Design review of a nanobody against an Odoribacteraceae GIN domain protein

The starting design is a 118-residue nanobody (VHH) that sits across a loop and a short helix of its target, an auto-transporter adhesin head GIN domain-containing protein from Odoribacteraceae. The structures and binding outcomes described here are all computed, and none is measured.

Target sequence, possibly a single domain of the protein: MKTILIISLLLLLQVDSKDCLKSADKIILKYAGFDLETIIEITPQHFDVAFTDDCYIKIYEDSIYINKILHLLKELKVQDRDSTFGINTRAKIEIYNAGKVCNIYLDQFTVLINGIEYKNTPELCAEFEKLQAKPLDD

Starting design: EVQLVESGGGLVQPGGSLRLSCAASDYDLSKAQNGWYRQAPGKGREFVAAILKDGDTFYADSVKGRFTISRDNSKNTVYLQMNSLRAEDTAVYYCAAVYVKERGPIYWGQGTQVTVSS

Predicted complex (target, then binder):
Amino acid sequence: MKTILIISLLLLLQVDSKDCLKSADKIILKYAGFDLETIIEITPQHFDVAFTDDCYIKIYEDSIYINKILHLLKELKVQDRDSTFGINTRAKIEIYNAGKVCNIYLDQFTVLINGIEYKNTPELCAEFEKLQAKPLDD
Amino acid sequence: EVQLVESGGGLVQPGGSLRLSCAASDYDLSKAQNGWYRQAPGKGREFVAAILKDGDTFYADSVKGRFTISRDNSKNTVYLQMNSLRAEDTAVYYCAAVYVKERGPIYWGQGTQVTVSS
Repeated sequence: MKTILIISLLLLLQVDSKDCLKSADKIILKYAGFDLETIIEITPQHFDVAFTDDCYIKIYEDSIYINKILHLLKELKVQDRDSTFGINTRAKIEIYNAGKVCNIYLDQFTVLINGIEYKNTPELCAEFEKLQAKPLDD
Repeated sequence: EVQLVESGGGLVQPGGSLRLSCAASDYDLSKAQNGWYRQAPGKGREFVAAILKDGDTFYADSVKGRFTISRDNSKNTVYLQMNSLRAEDTAVYYCAAVYVKERGPIYWGQGTQVTVSS
């Protein structure tokens, strides 16, 4: 009984941090560039101000592509607590569901979801890097 | 050719003030993130202050309340007003700029020496 309770609690803790990934009616990817140089480190709070006119943007409203992104996020593994002194943000995912938004912030190595750091993956990075193949036009 | 040229460094007593300037040629600072870094003898280069394209400013904790970064777009120049100077502010100060939209490199100036000594 204690072992079953411990396993259930661990599963609930993992789901709680990723609760906003259950479903979405729209997902927006915003990508500044993982190798992009900036004068300062860009915290999640500063991402929108620092990159407002400087992001590649992709909007997903089709369920196939939405579910692809949600799957990549659900598969992420929690990052070691020793790994970082914070994230130098280079990408953002906005997950819309029923009028609410969940903001997810990334650099090449780390994904921040609801205050929990996860290891980024080559597959998720590739979804953003595809956006950079399209030139920024003004 | 892009050039960033710092000026305004010099010798000053503790508690004094200096104003550093960074004038750009062949580069529009109003479209860039701009900043100041400094390097003391035997130390790595450290962040001092930044001003983003939209005018938002950022400061290292060691200079907050004493230093002010600003930009004059009509003169294509970034400034660092340094007040209440301390011996630990002694360093070579470098201007930096980057065009984020173009995914460009960071450009650096040649540096200007600031010496705070009694």

Residues are numbered sequentially along each chain, without an antibody numbering scheme. The binder's Gln33 in CDR1 and framework Tyr37 hydrogen-bond to the backbone of target Ile39, while binder Ala50 and Val98 rest against that residue and framework Phe47 meets target Ile40. In CDR2, Leu52, Asp56 and Phe58 face the target's helical residues His46, Val49 and Ala50, and Lys53 forms a salt bridge with target Asp54. In CDR3, Val100 lies against target Leu36, Phe51 and Asp54, Arg103 bonds to the backbone of target Ala32 and Asp54, and Ile106 touches target Glu37.

The first candidate carries Q33Y and is predicted to bind far more weakly than the start. Binder Gln33 lies against target Thr38 and Ile39 and bonds to the latter's backbone, whereas the tyrosine version has no reliable placement on the target. A rigid ring probably cannot reproduce the bond made by glutamine's flexible amide.

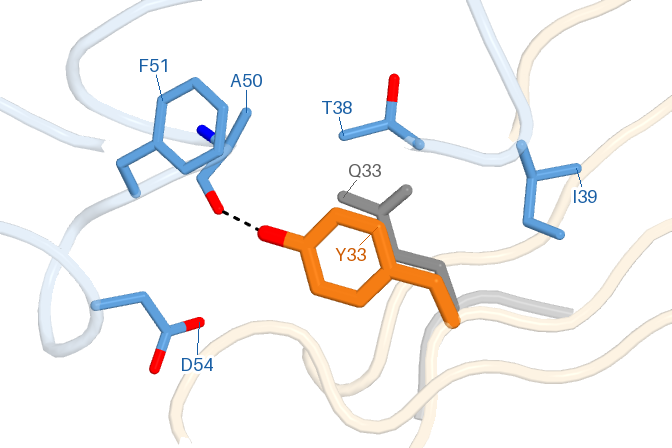
Q33Y beside target Thr38, Ile39 and Ala50, with the old side chain gray, the new one orange and target residues blue. Throughout, dashed lines are the polar contacts of just the one model drawn; the description keeps to bonds found in a majority of the models.

K101E, in CDR3, ranks worse than the start. Binder Lys101 only grazes target Asp53, Asp54, Leu136 and Asp138, but these make a strongly acidic neighbourhood. Glutamate brings a negative charge up against target Asp54, and binder Val100 loses touch with that residue. Repulsion is the likely cost.

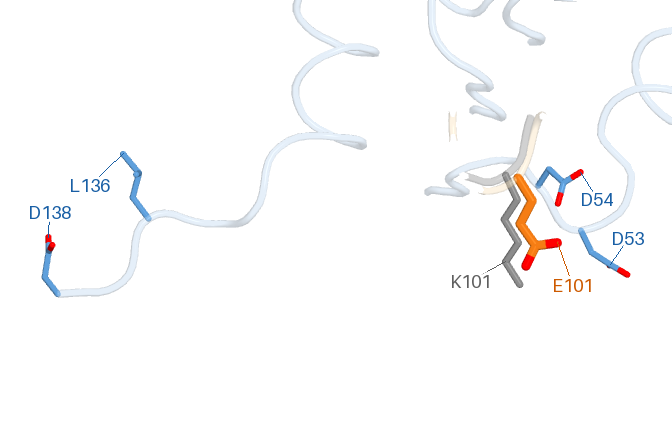
K101E with target Asp53, Asp54, Leu136 and Asp138.

The next candidate combines L52F, F58V and V100L, and its predicted binding is improved. Binder Leu52 reaches only target Ala50, while Phe52 spreads across Ile40, Ile42, His46, Val49 and Ala50. The smaller Val58 keeps target Ile40 but gives up His46, and Leu100 adds target Thr38 as binder Gln33 lets go of it. Fuller coverage of a largely nonpolar surface plausibly explains the gain, though this candidate cannot divide the credit. All three edits are carried forward in what becomes the best design so far.

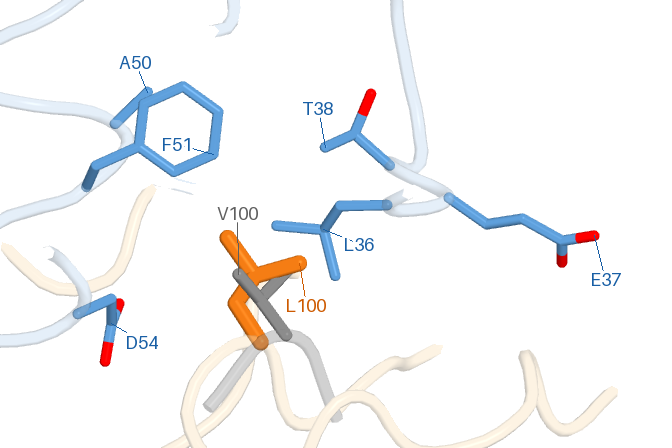
V100L with target Leu36, Thr38, Phe51 and Asp54.

With F52Y, predicted affinity is much lower than for the best design so far. Tyrosine keeps most of the phenylalanine's partners but loses target Ile42. Binder Lys53 also loses a bond to the backbone of target Thr52, and Leu100 leaves target Leu36. The added hydroxyl may be hard to accommodate in this nonpolar patch, shifting the neighbouring loops.

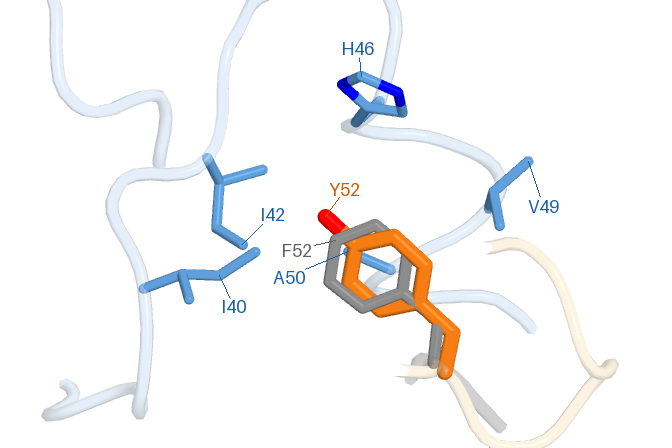
F52Y among target Ile40, Ile42, His46, Val49 and Ala50.

G35I ranks far worse. Binder Gly35, in CDR1, makes only glancing contact with target Ile39, and with isoleucine there the complex cannot be modelled with confidence. Glycine probably leaves room for the target loop, which a branched side chain would obstruct.

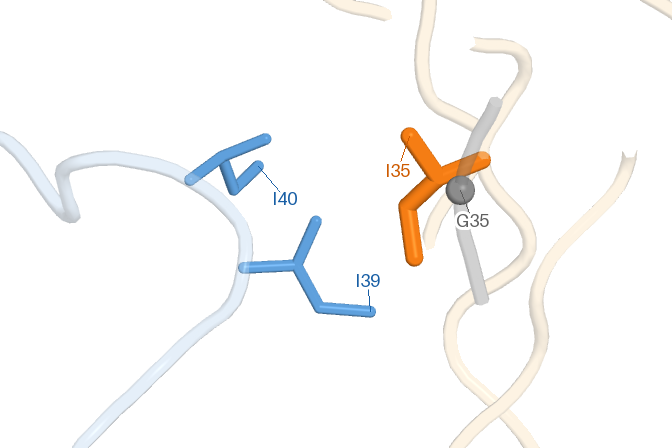
G35I next to target Ile39 and Ile40.

F52L restores the original residue at that position, and predicted binding is reduced. Leucine again reaches only target Ala50, and a new contact between binder Asp56 and target Val49 does not make up the difference. Since Val58 and Leu100 stay in place, this comparison isolates a benefit from Phe52.

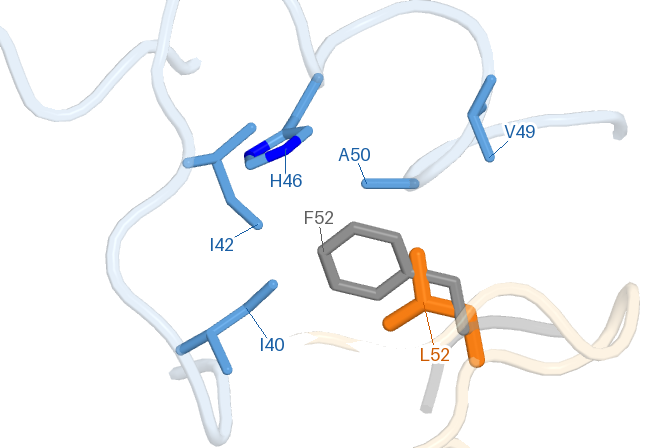
F52L with target Ile40, Ile42, His46, Val49 and Ala50.

A candidate with Q33S, V58N and I106H is predicted to bind much more weakly. The edits replace the binder residues that meet target Ile39, Ile40 and Glu37, respectively, and no dependable binding geometry emerges. Serine may be too short for glutamine's backbone bond, and asparagine is a polar partner for an isoleucine, but the loss cannot be assigned to one edit.

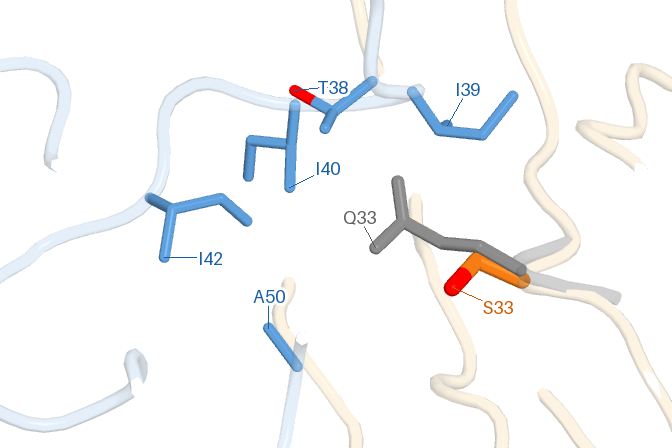
Q33S, with the variant laid onto the earlier design's pose, near target Thr38, Ile39 and Ile40.

V58Q, A96M and K101T together also rank far worse. New contacts do form: binder Gln58 hydrogen-bonds to target His46, Met96 presses against target Ile39, and Thr101 bonds to target Asp54. However, position 58 leaves target Ile40, and binder Phe52, Val98 and Leu100 lose target His46, Ile39 and Thr38, respectively. The new bonds seem a poor exchange for the disturbed packing and lost positive charge, although the edits' separate effects are unknown.

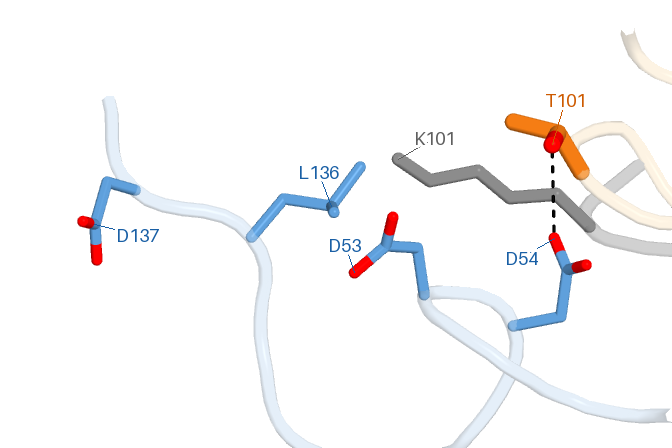
K101T with target Asp53, Asp54, Leu136 and Asp137.

F52W leaves predicted affinity far lower. Tryptophan retains target Ile40, Ile42 and Ala50 but loses His46 and Val49. The larger ring system apparently cannot settle against the helix as phenylalanine does.

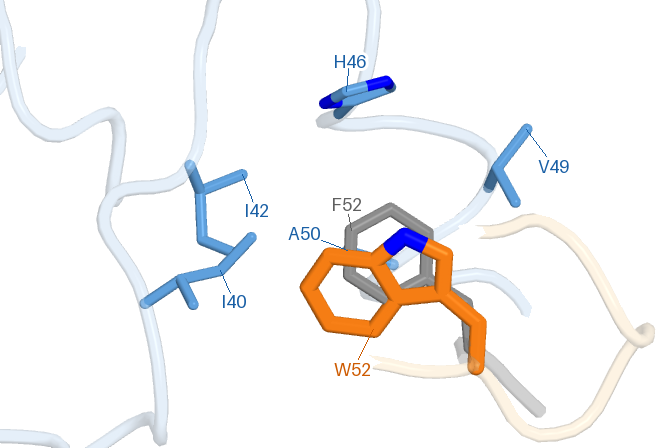
F52W among target Ile40, Ile42, His46, Val49 and Ala50.

F52T sharply reduces predicted binding. Threonine just brushes target Ile40 and misses the rest of the patch, while binder Ala96 gains contact with target Ile39. A short, partly polar side chain probably leaves too much of this surface uncovered.

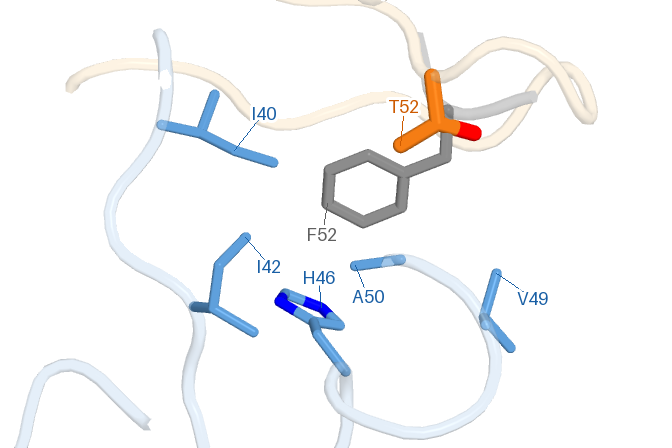
F52T facing target Ile40, Ile42, His46, Val49 and Ala50.

The candidate with Y99N is predicted to bind more tightly. Neither tyrosine nor asparagine at this CDR3 position is in lasting contact with the target, so direct contacts do not explain the result. Elsewhere, binder Gln33 gains a bond to the backbone of target Ala50, Val58 reaches target His46, and Val98 reaches target Thr38, which suggests a change in how the loops settle. Y99N joins the best design so far.

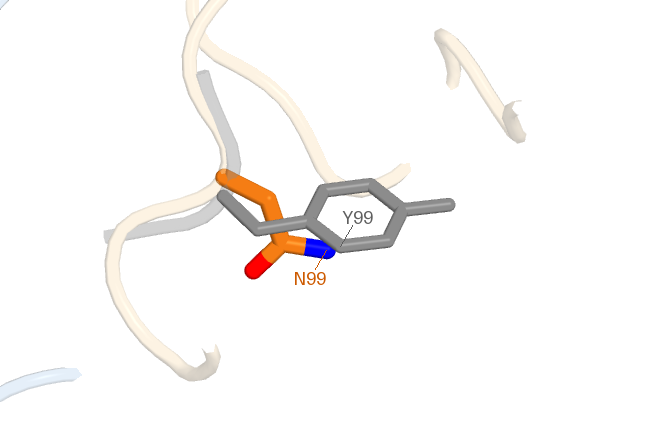
Y99N, with no target residue close enough to be drawn.

Q33G ranks far worse than that design. Binder Gln33 now links the backbones of target Ile39 and Ala50, and without its side chain the binder finds no convincing position. Together with the tyrosine result, this suggests that the site needs glutamine's reach and hydrogen bonding, which neither extra bulk nor extra room replaces.

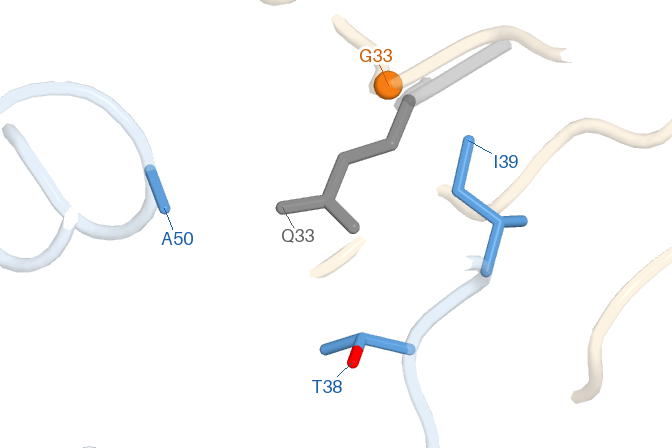
Q33G with target Thr38, Ile39 and Ala50.

For N34M, V58S and A96Y combined, predicted affinity is much lower. Binder Asn34 and Ala96 sit at the fringe of target Ile39, Val58 rests on target Ile40 and His46, and the variant's placement is too uncertain to show new contacts. Crowding near the target's Ile39 or lost packing on its Ile40 could each contribute.

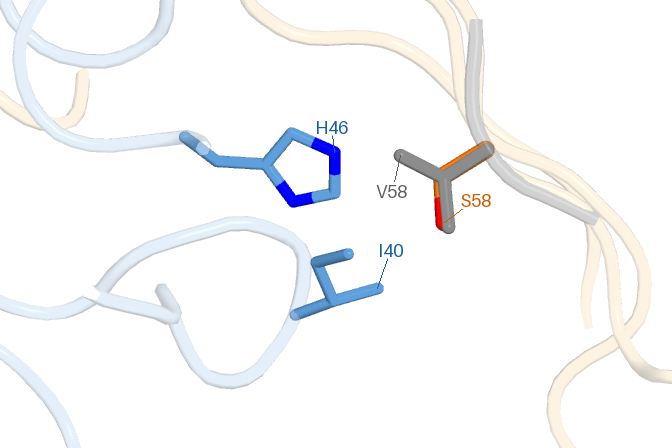
V58S, with the variant laid onto the earlier design's pose, beside target Ile40 and His46.

D54L, in the binder's CDR2, improves predicted binding. The binder's aspartate touches target Val49, whereas the leucine lies against target Thr52. Leucine offers a nonpolar contact and removes a negative charge from a loop that faces the target's own Asp53 and Asp54, and either effect might help. The edit is kept in the best design so far.

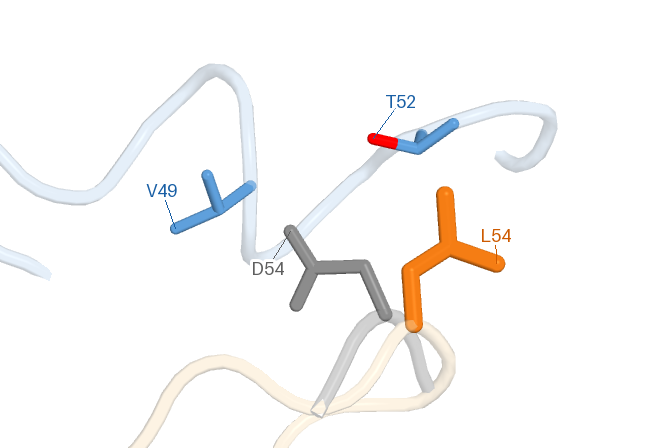
D54L with target Val49 and Thr52.

A candidate combining N34I, R103W and I106N is predicted to bind more weakly. Binder position 34 stays marginal to target Ile39, and Asn106 replaces packing on target Glu37 with a hydrogen bond. Trp103 keeps neither arginine's bond to the backbone of target Ala32 nor its contact with Leu36, and binder Leu100 loses target Thr38. Losing the arginine is a plausible cause, but it is not tested alone.

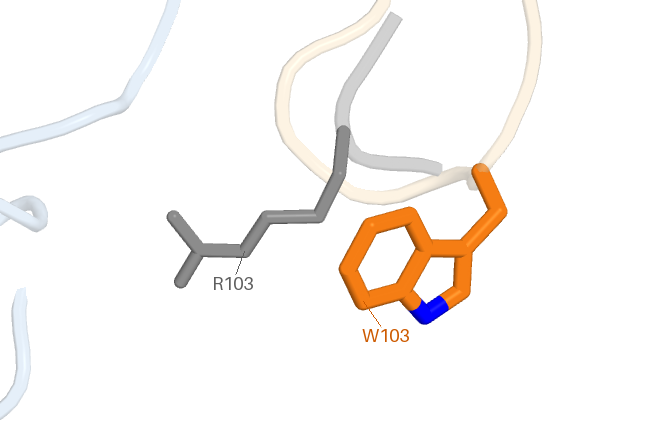
R103W, with the old binder laid onto the new pose and no target residue close enough to be drawn.

F52M ranks worse. Methionine holds target Ile40 and Ala50 but misses Ile42, His46 and Val49. Like leucine, it seems to offer suitable nonpolar chemistry without the breadth of a phenyl ring.

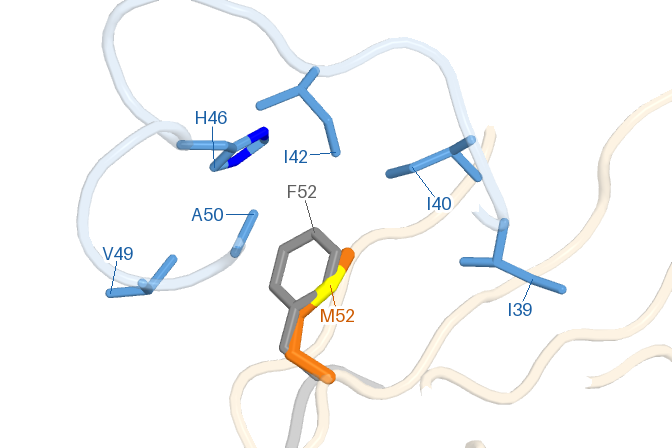
F52M with target Ile40, Ile42, His46, Val49 and Ala50.

With F52L, K53L and A97S, predicted binding is greatly reduced. Binder Leu52 covers only target Ile40 and Ala50, Leu53 gives up the salt bridge to target Asp54, and position 97 remains peripheral to target Ile39. Binder Gln33 and Lys101 also lose their bonds to the backbone of target Ile39 and Asp53, respectively. F52L alone costs less in an earlier design, so the missing salt bridge may add to the loss, though that is not isolated.

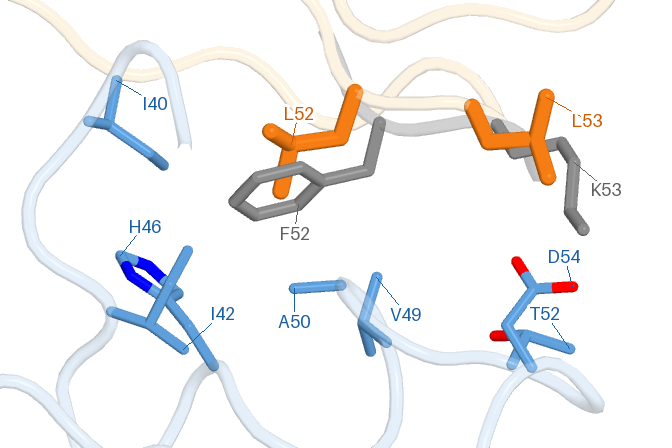
F52L and K53L with target Ile40, His46, Ala50 and Asp54.

G35N, L100H and K101R yield a candidate predicted to bind far more weakly. The edits fill the space at binder Gly35, put a polar ring in place of Leu100, and replace Lys101, which by now bonds to the backbone of target Asp53 and forms a salt bridge with Asp54. The resulting complex is too uncertain to interpret. Arginine preserves the charge, so the other two edits are the likelier causes, but this is unproven.

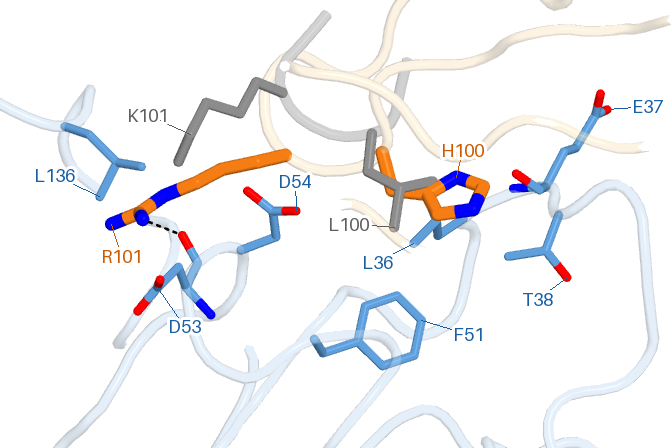
L100H and K101R with target Leu36, Thr38, Phe51, Asp53 and Asp54.

The best design overall carries L52F, D54L, F58V, Y99N and V100L. It ranks far better than the start, and its interface is predicted with confidence.

Final design: EVQLVESGGGLVQPGGSLRLSCAASDYDLSKAQNGWYRQAPGKGREFVAAIFKLGDTVYADSVKGRFTISRDNSKNTVYLQMNSLRAEDTAVYYCAAVNLKERGPIYWGQGTQVTVSS

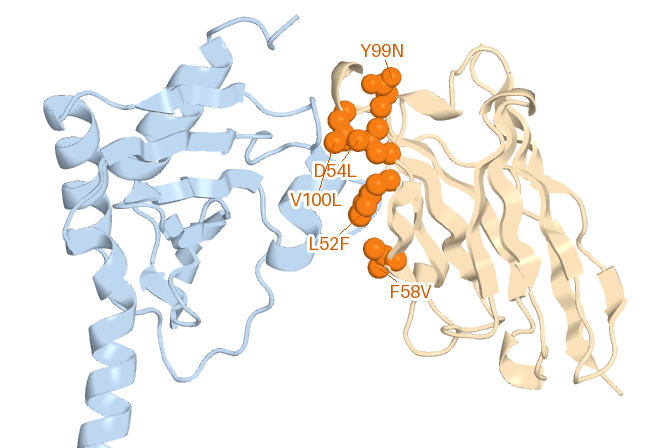
The whole final complex, with the target pale blue, the binder pale orange and the side chains that differ from the start as orange spheres.

For this target, the predictions favor a binder that hydrogen-bonds to the backbone of target Ile39 through Gln33 and Tyr37, with Gly35 leaving room beside it. They favor phenylalanine at binder position 52 to span target Ile40, Ile42 and the adjoining helix, over every smaller, larger or more polar replacement tried. Nonpolar Phe47, Val58, Val98 and Leu100 complete the modelled packing, though their individual contributions are untested. Leucine is preferred to aspartate at binder position 54, and asparagine to tyrosine at 99, the latter apparently for indirect reasons.

Around the target's Asp53 and Asp54, the predictions favor positive charge, supplied by binder Lys53 and Lys101, and Arg103 appears worth keeping for its bond to the backbone of target Ala32. They disfavor glutamate at binder position 101, added bulk at 35 and the loss of Gln33. With less certainty, since the evidence comes from combined edits, they also disfavor polar side chains at 58 and 100 and large ones at 96.